Shaping a minibinder against a PadR domain

A tryptophan on a beta strand is the most distinctive residue of this binding site, which it shares with other aromatic rings and several arginines. The target is a transcription regulator PadR N-terminal domain-containing protein from Gemmatimonadota, and the binder is a helical minibinder of 83 residues. Nothing here is measured in a lab: every structure and every effect is a computed prediction.

Target sequence: MSPVRLTHATALILQALASGSRHGFQIMDVTGLASGTVYPVLRRLEREKAVASEWEDEDAAHEAGRRRRRIYGLTPSGQLLAEQARQRLAATQRVLAGGALGSMGPNGGRGG

Starting binder: EEEEEEEDEEDVVRMLEDFVSDLLANKDERRIREYLASFPEELPGYRRLLRRIVEKYARREPDGRRLLRILNEVERELRRRAR

Computed backbone of the complex, before any changes:
């Protein structure tokens, strides 16, 4: 099985799932990504076993006045990928917020 | 052995059924048009398969008929813009 490539779009989708999004449209709303990006990535993640999916319970959907939707969740390997994505995004945010990572080397003196 | 495209077609069908299921469950027609219009054209066989799936639901339920009508409108608009 090929390893999952952690592109920016894939990282965003993993974060949406880790944060509780479970449907393709919820993921689109949270990430701002188009359907042509979200659904193929979800399919790839499922093929690579980082994501699992199932149909929504028919009785629950009926009581809500809706049809069944595909529900997605992170597998254990997907949770590891989501944590890696979180760490990379957090590191990027620290750099953008002030360069503290780049200028605060071990002693800070020479890094310069 | 060089029939990997047939296996890819099964993956594509599953992806498209997931997409259509979400469209059928959505009550906001403006968002449905946006999602259909933003589906990429670089996937040439996918539009034909998408249509077949929607037509299947249109034969059975009013929600499917509504979705087919919206799909036809979106495709007509896309053709107009390509001219």
């Amino acid at each position: 099985m090929s390893p999952v490539r952690l592109t920016h779009a894939t990282a965003l989708i993993l974060q949406a799932l880790a944060s509780g999004s479970r449907h393709g449209f919820q993921i689109m709303d949270v990430t701002g990504l188009a359907s042509g990006t979200v659904y193929p990535v979800l399919r790839r993640l499922e093929r690579e076993k980082a994501v699992a999916s199932e149909w929504e319970d028919e009785d629950a959907a009926h009581e809500a006045g809706r049809r069944r939707r595909r529900i997605y969740g992170l597998t254990p390997s997907g949770q590891l990928l989501a944590e890696q994505a979180r760490q990379r995004l957090a590191a990027t945010q620290r750099v953008l917020a002030g360069g503290a990572l780049g200028s605060m080397g071990p002693n800070g003196g020479r890094g310069g | 052995e060089e029939e990997e495209e047939e296996e890819d077609e099964e993956d594509v069908v599953r992806m498209l059924e997931d997409f259509v299921s979400d469209l059928l469950a959505n009550k906001d027609e403006r968002r449905i048009r946006e999602y259909l219009a933003s589906f990429p054209e670089e996937l040439p066989g996918y539009r034909r398969l998408l249509r077949r799936i929607v037509e299947k639901y249109a034969r059975r339920e009013p929600d499917g008929r509504r979705l087919l009508r919206i799909l036809n409108e979106v495709e007509r608009e896309l053709r107009r813009r390509a001219r």

Each variant is made from the baseline, meaning the best design so far, and is compared with it.

When you mutate aspartate 18 to asparagine in the binder, predicted affinity for the target holds. Asp18, on helix 1, forms a salt bridge with target Arg70 but lies near the like charge of target Glu46. Asn18 gives up both attraction and repulsion, which may cancel, while still resting on Arg70 and hydrogen bonding to target Tyr72. The starting design remains the baseline.

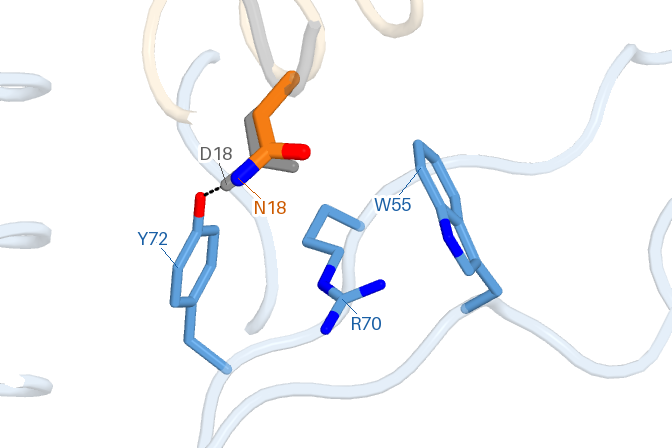
Aspartate 18 (gray) to asparagine (orange), with target Trp55, Arg70 and Tyr72 in blue. Only one of the repeated predictions is pictured each time, with dashes for its possible hydrogen bonds; the text goes by what most predictions agree on, which may be fewer bonds.

Lysine 27 to arginine is predicted to leave the binder about as potent at binding as the baseline. Lys27 sits in a loop and only grazes target Gly65, and Arg27 finds no lasting contact. The charge is conserved and little contact is at stake, which probably explains the tie. The mutation is not kept.

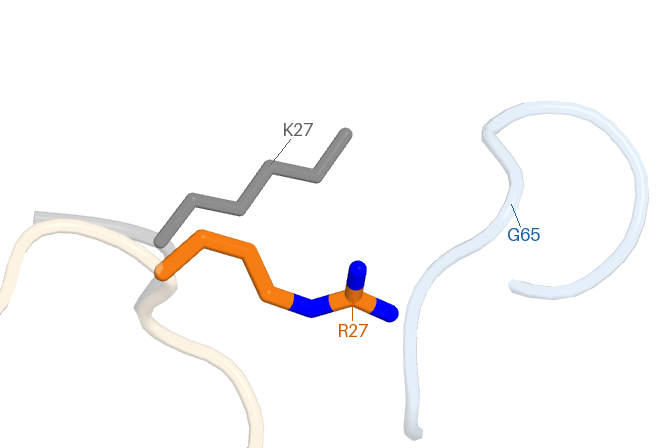
Lysine 27 to arginine, with target Gly65.

Next is tyrosine 35 to phenylalanine, and computed affinity is maintained. From helix 2, either ring lies against target Phe25 and Met28, while the backbone hydrogen bonds to target Ser35. The tyrosine hydroxyl therefore seems dispensable. The baseline is unchanged.

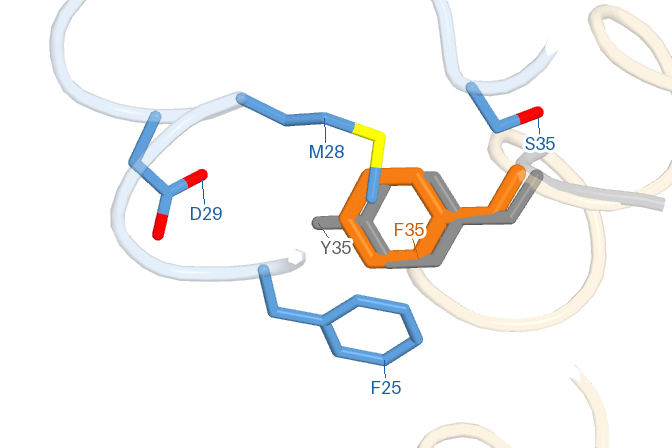
Tyrosine 35 to phenylalanine, with target Phe25, Met28, Asp29 and Ser35.

When you change phenylalanine 19 to aspartate, predicted affinity falls steeply. Phe19, on helix 1, presses against target Ser35 and Tyr39, whereas the variant cannot be placed on the target with confidence. A short carboxylate is costly to pull out of water and probably cannot replace a broad nonpolar face. Phe19 stays.

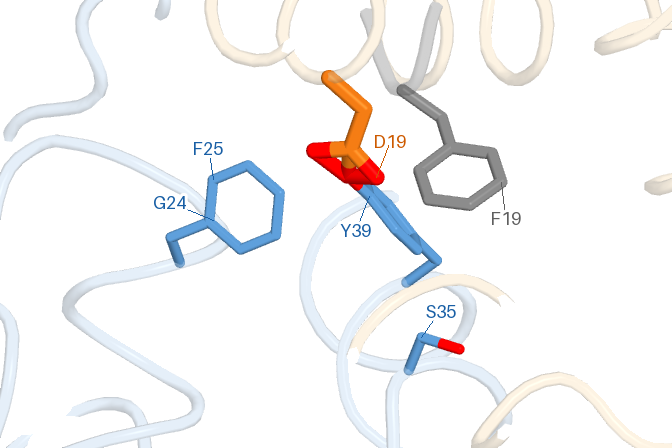
Phenylalanine 19 to aspartate, with target Gly24, Phe25, Ser35 and Tyr39.

Arginine 14 to isoleucine is expected to render the binder about as potent as the baseline. Arg14, on helix 1, pairs with target Glu46 but also approaches the positive charges of target Arg43 and Arg70. Ile14 makes no consistent contact, so the lost salt bridge may be offset by the relief of repulsion. The baseline keeps Arg14.

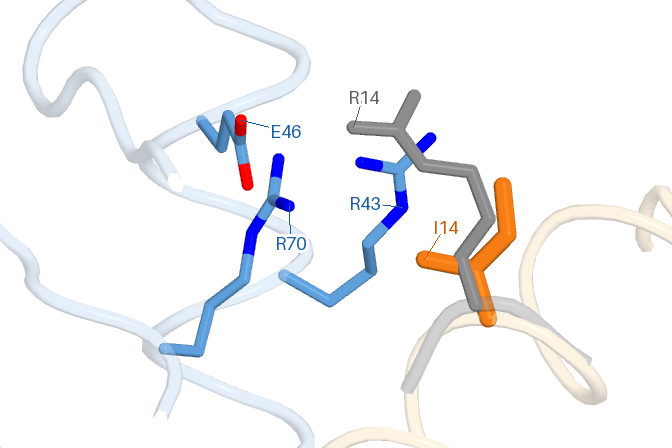
Arginine 14 to isoleucine, with target Arg43, Glu46 and Arg70.

For glutamate 17 to tyrosine, modelled affinity worsens. Glu17, on helix 1, has no regular partner on the target, and the variant has no reliable bound arrangement, so the contacts do not explain the loss. The mutation is dropped.

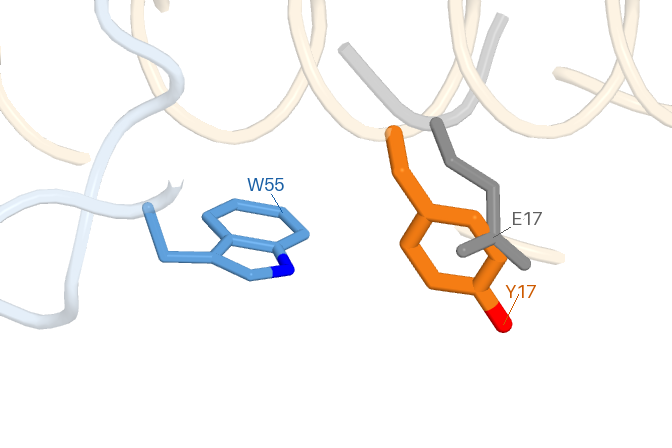
Glutamate 17 to tyrosine, with target Trp55.

When you mutate tyrosine 35 to alanine, predicted affinity rises. Ala35 no longer reaches target Met28, but it still touches target Phe25 and keeps the backbone hydrogen bond to target Ser35. Since removing only the hydroxyl makes no clear difference, the bulk of the ring is the likely burden, and a methyl group may let helix 2 settle more comfortably. This variant becomes the baseline.

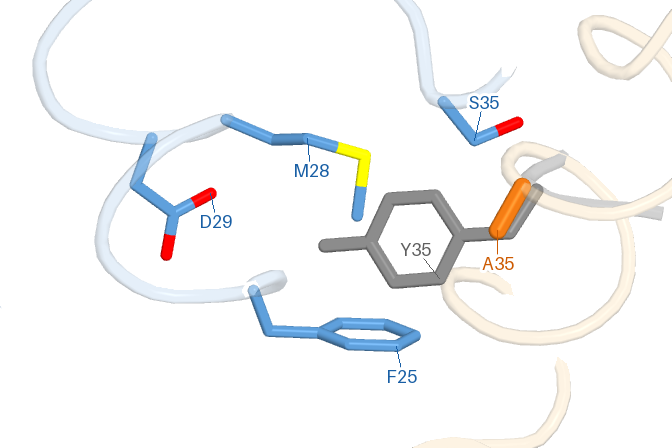
Tyrosine 35 to alanine, with target Phe25, Met28, Asp29 and Ser35.

Serine 38 to threonine leaves the binder about equally potent in the prediction. Ser38, on helix 2, hydrogen bonds to the side chain and backbone of target Ser35 and to the backbone of target Gly36. The branched Thr38 merely brushes target Ala34 and Ser35. Elsewhere, binder Lys27, Glu42 and Leu43 gain contact with target Arg66, Ala34 and Gly36, respectively. Binder Asp18 loses its packing on target Arg70 and its hydrogen bond to target Tyr72, and binder Asp22 loses its bond to the backbone of target Gly24. Gains and losses appear to balance, and the baseline stands.

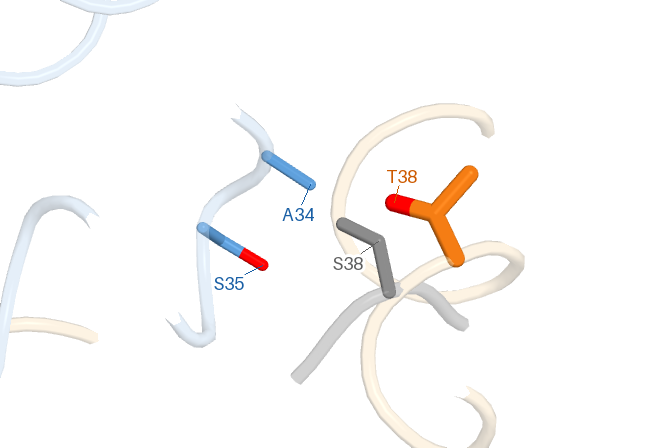
Serine 38 to threonine, with target Ala34 and Ser35.

With asparagine 26 to valine, computed affinity is maintained. Both side chains lean on target Phe25 from the loop after helix 1, which suggests that this contact does not need the amide. Asn26 is retained.

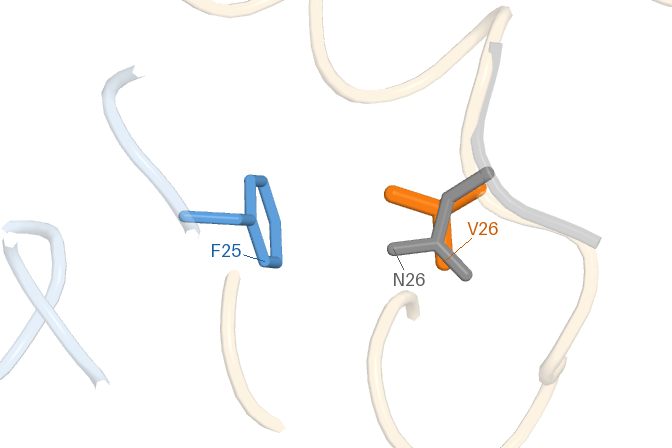
Asparagine 26 to valine, with target Phe25.

When you change phenylalanine 19 to arginine, predicted affinity falls sharply. Arg19 still lies against target Ser35 and Tyr39 and even adds a hydrogen bond to that serine, so the contacts alone do not account for the fall. Together with the aspartate result, it suggests that this position wants a nonpolar ring and tolerates neither charge. Phe19 stays.

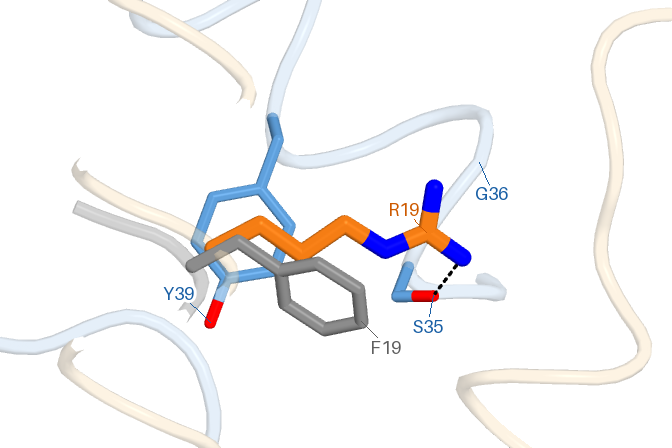
Phenylalanine 19 to arginine, with target Ser35, Gly36 and Tyr39.

Aspartate 18 to phenylalanine is predicted to render the binder more potent than the baseline. Phe18 gives up the salt bridge to target Arg70 and the hydrogen bond to target Tyr72, but escapes the repulsion from target Glu46 and packs against target Trp55 as well as Arg70. Binder Ala25 also gains contact with target Arg67, while binder Asp22 loses its bond to target Gly24. Asparagine removes the charge without benefit, so the gain plausibly comes from the added nonpolar contact with the tryptophan. Phe18 joins Ala35 in the baseline.

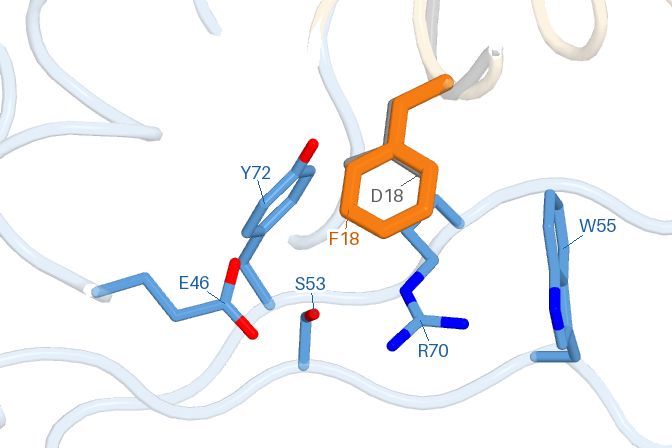
Aspartate 18 to phenylalanine, with target Glu46, Ser53, Trp55, Arg70 and Tyr72.

Now take methionine 15 to phenylalanine, phenylalanine 18 to isoleucine, aspartate 22 to glycine and leucine 23 to lysine together: modelled affinity worsens greatly. All four lie on helix 1. In the baseline, Met15 covers target Tyr39, Pro40 and Arg43, and Phe18 meets target Trp55 and Arg70. Binder Asp22 touches target Phe25 and Tyr39 and hydrogen bonds to the latter, while binder Leu23 also rests on Phe25. The variant has no trustworthy placement. Glycine may loosen the helix and lysine may bring charge into a nonpolar contact, but no single mutation can be blamed. None is kept.

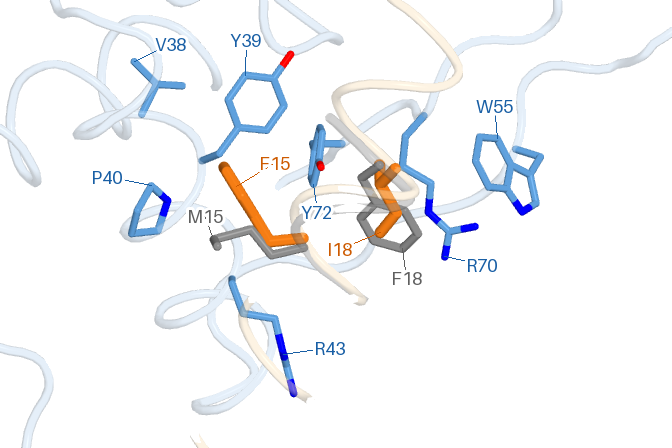
Phenylalanine 18 to isoleucine and methionine 15 to phenylalanine, overlaid on the earlier design's pose, with target Tyr39, Pro40, Arg43, Trp55 and Arg70.

When you combine phenylalanine 18 to leucine, leucine 24 to valine, glutamate 61 to arginine and aspartate 63 to serine, predicted affinity holds. Leu18 leaves target Trp55 and sits against target Tyr39, Arg43, Arg70 and Tyr72. The grip on target Arg67 loosens: the shorter Val24 on helix 1 hardly reaches it, Arg61 in a loop loses a salt bridge to it, Ser63 on helix 4 trades another for simple contact, and binder Ala25 lets go. Meanwhile binder Ser21 and Asp22 gain hydrogen bonds to target Arg70 and Tyr72, respectively. These shifts may compensate, though their separate effects are unknown. The baseline is unchanged.

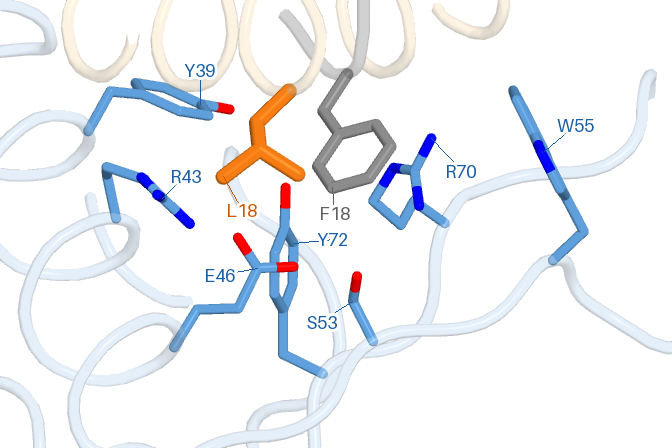
Phenylalanine 18 to leucine, with target Tyr39, Arg43, Trp55, Arg70 and Tyr72.

Aspartate 11 to glutamine is expected to leave the binder about as potent as the baseline. Asp11, early in helix 1, forms salt bridges with target Arg43 and Arg47, whereas Gln11 only lies against Arg47. The bridges may be worth little overall, as is common when water competes for the charges. The mutation is not carried forward.

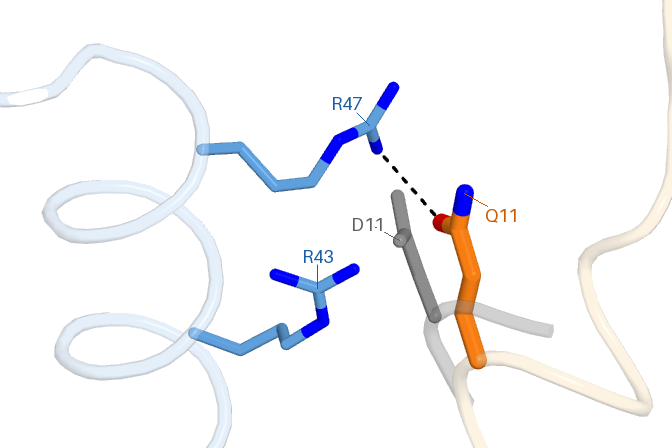
Aspartate 11 to glutamine, with target Arg43 and Arg47.

For aspartate 8 to asparagine, computed affinity is maintained. This binder residue sits in the acidic loop before helix 1 and has no persistent target contact in either form, so its charge probably matters little. Asp8 remains.

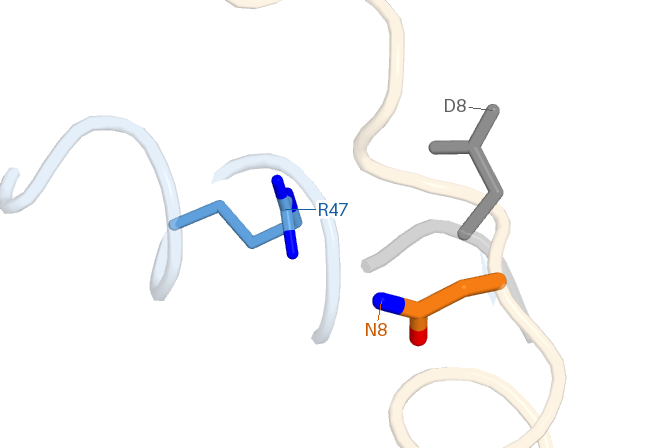
Aspartate 8 to asparagine, with target Arg47.

When you combine aspartate 11 to glutamate, serine 21 to alanine, serine 38 to glutamate and arginine 81 to alanine, predicted affinity rises. Glu11 keeps the salt bridges to target Arg43 and Arg47, though not the packing on Arg43. Ala21, on helix 1, meets target Trp55 as the serine does, but with a less polar surface. Glu38 rests on target Ala34 and hydrogen bonds to the backbone of target Ser35, where Ser38 bonds to the side chain. Binder position 81, on helix 4, has no lasting contact before or after, and binder Asp22 loses its packing on target Tyr39. A better match to the tryptophan and more negative charge against an arginine-rich site may both help, but the credit cannot be divided. All four mutations are kept.

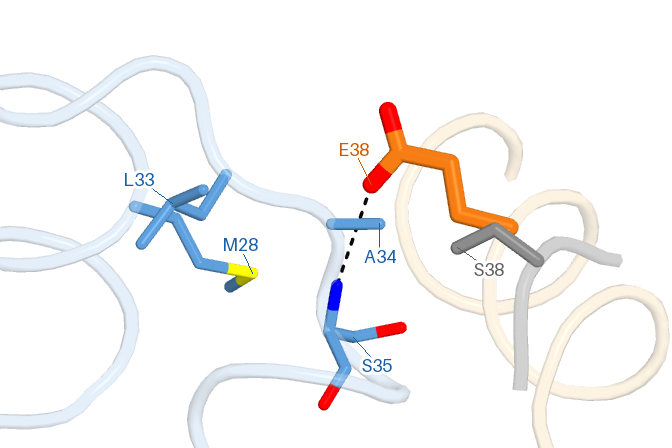
Serine 38 to glutamate, with target Met28, Leu33, Ala34 and Ser35.

This last variant is the best design overall, and is predicted to bind far better than the start, with a confidently modelled interface. It differs from the starting binder in carrying Glu11, Phe18, Ala21, Ala35, Glu38 and Ala81.

Final binder: EEEEEEEDEEEVVRMLEFFVADLLANKDERRIREALAEFPEELPGYRRLLRRIVEKYARREPDGRRLLRILNEVERELRRAAR

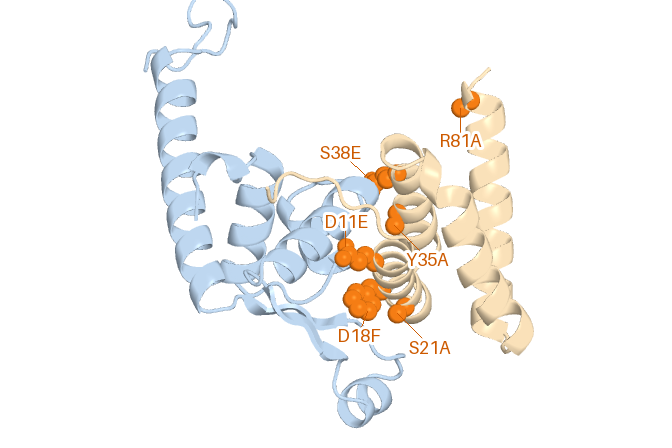
The whole final complex, with the target pale blue, the binder pale orange and the side chains that differ from the start as orange spheres.

The predictions favor a binder whose helix 1 lays a largely nonpolar face across the target's aromatic residues. Binder Phe19 belongs against target Ser35 and Tyr39, and position 18 does best with phenylalanine against target Trp55 and Arg70, although leucine is tolerated in one combination. Binder Met15, Ala21 and Leu23 complete that face, and Asp22 supplies a hydrogen bond to target Tyr39, though none of these is tested alone. On helix 2, the predictions favor a small side chain at binder position 35, beside target Phe25.

Around this core, acidic binder residues at positions 7, 11 and 61 meet target Arg43, Arg47 and Arg67, and binder Arg31 meets target Asp29, although the salt bridges that are tested appear expendable. The predictions argue against either charge at binder position 19, an aromatic ring at 35, tyrosine at 17, and the joint replacement of Met15, Phe18, Asp22 and Leu23 tried here.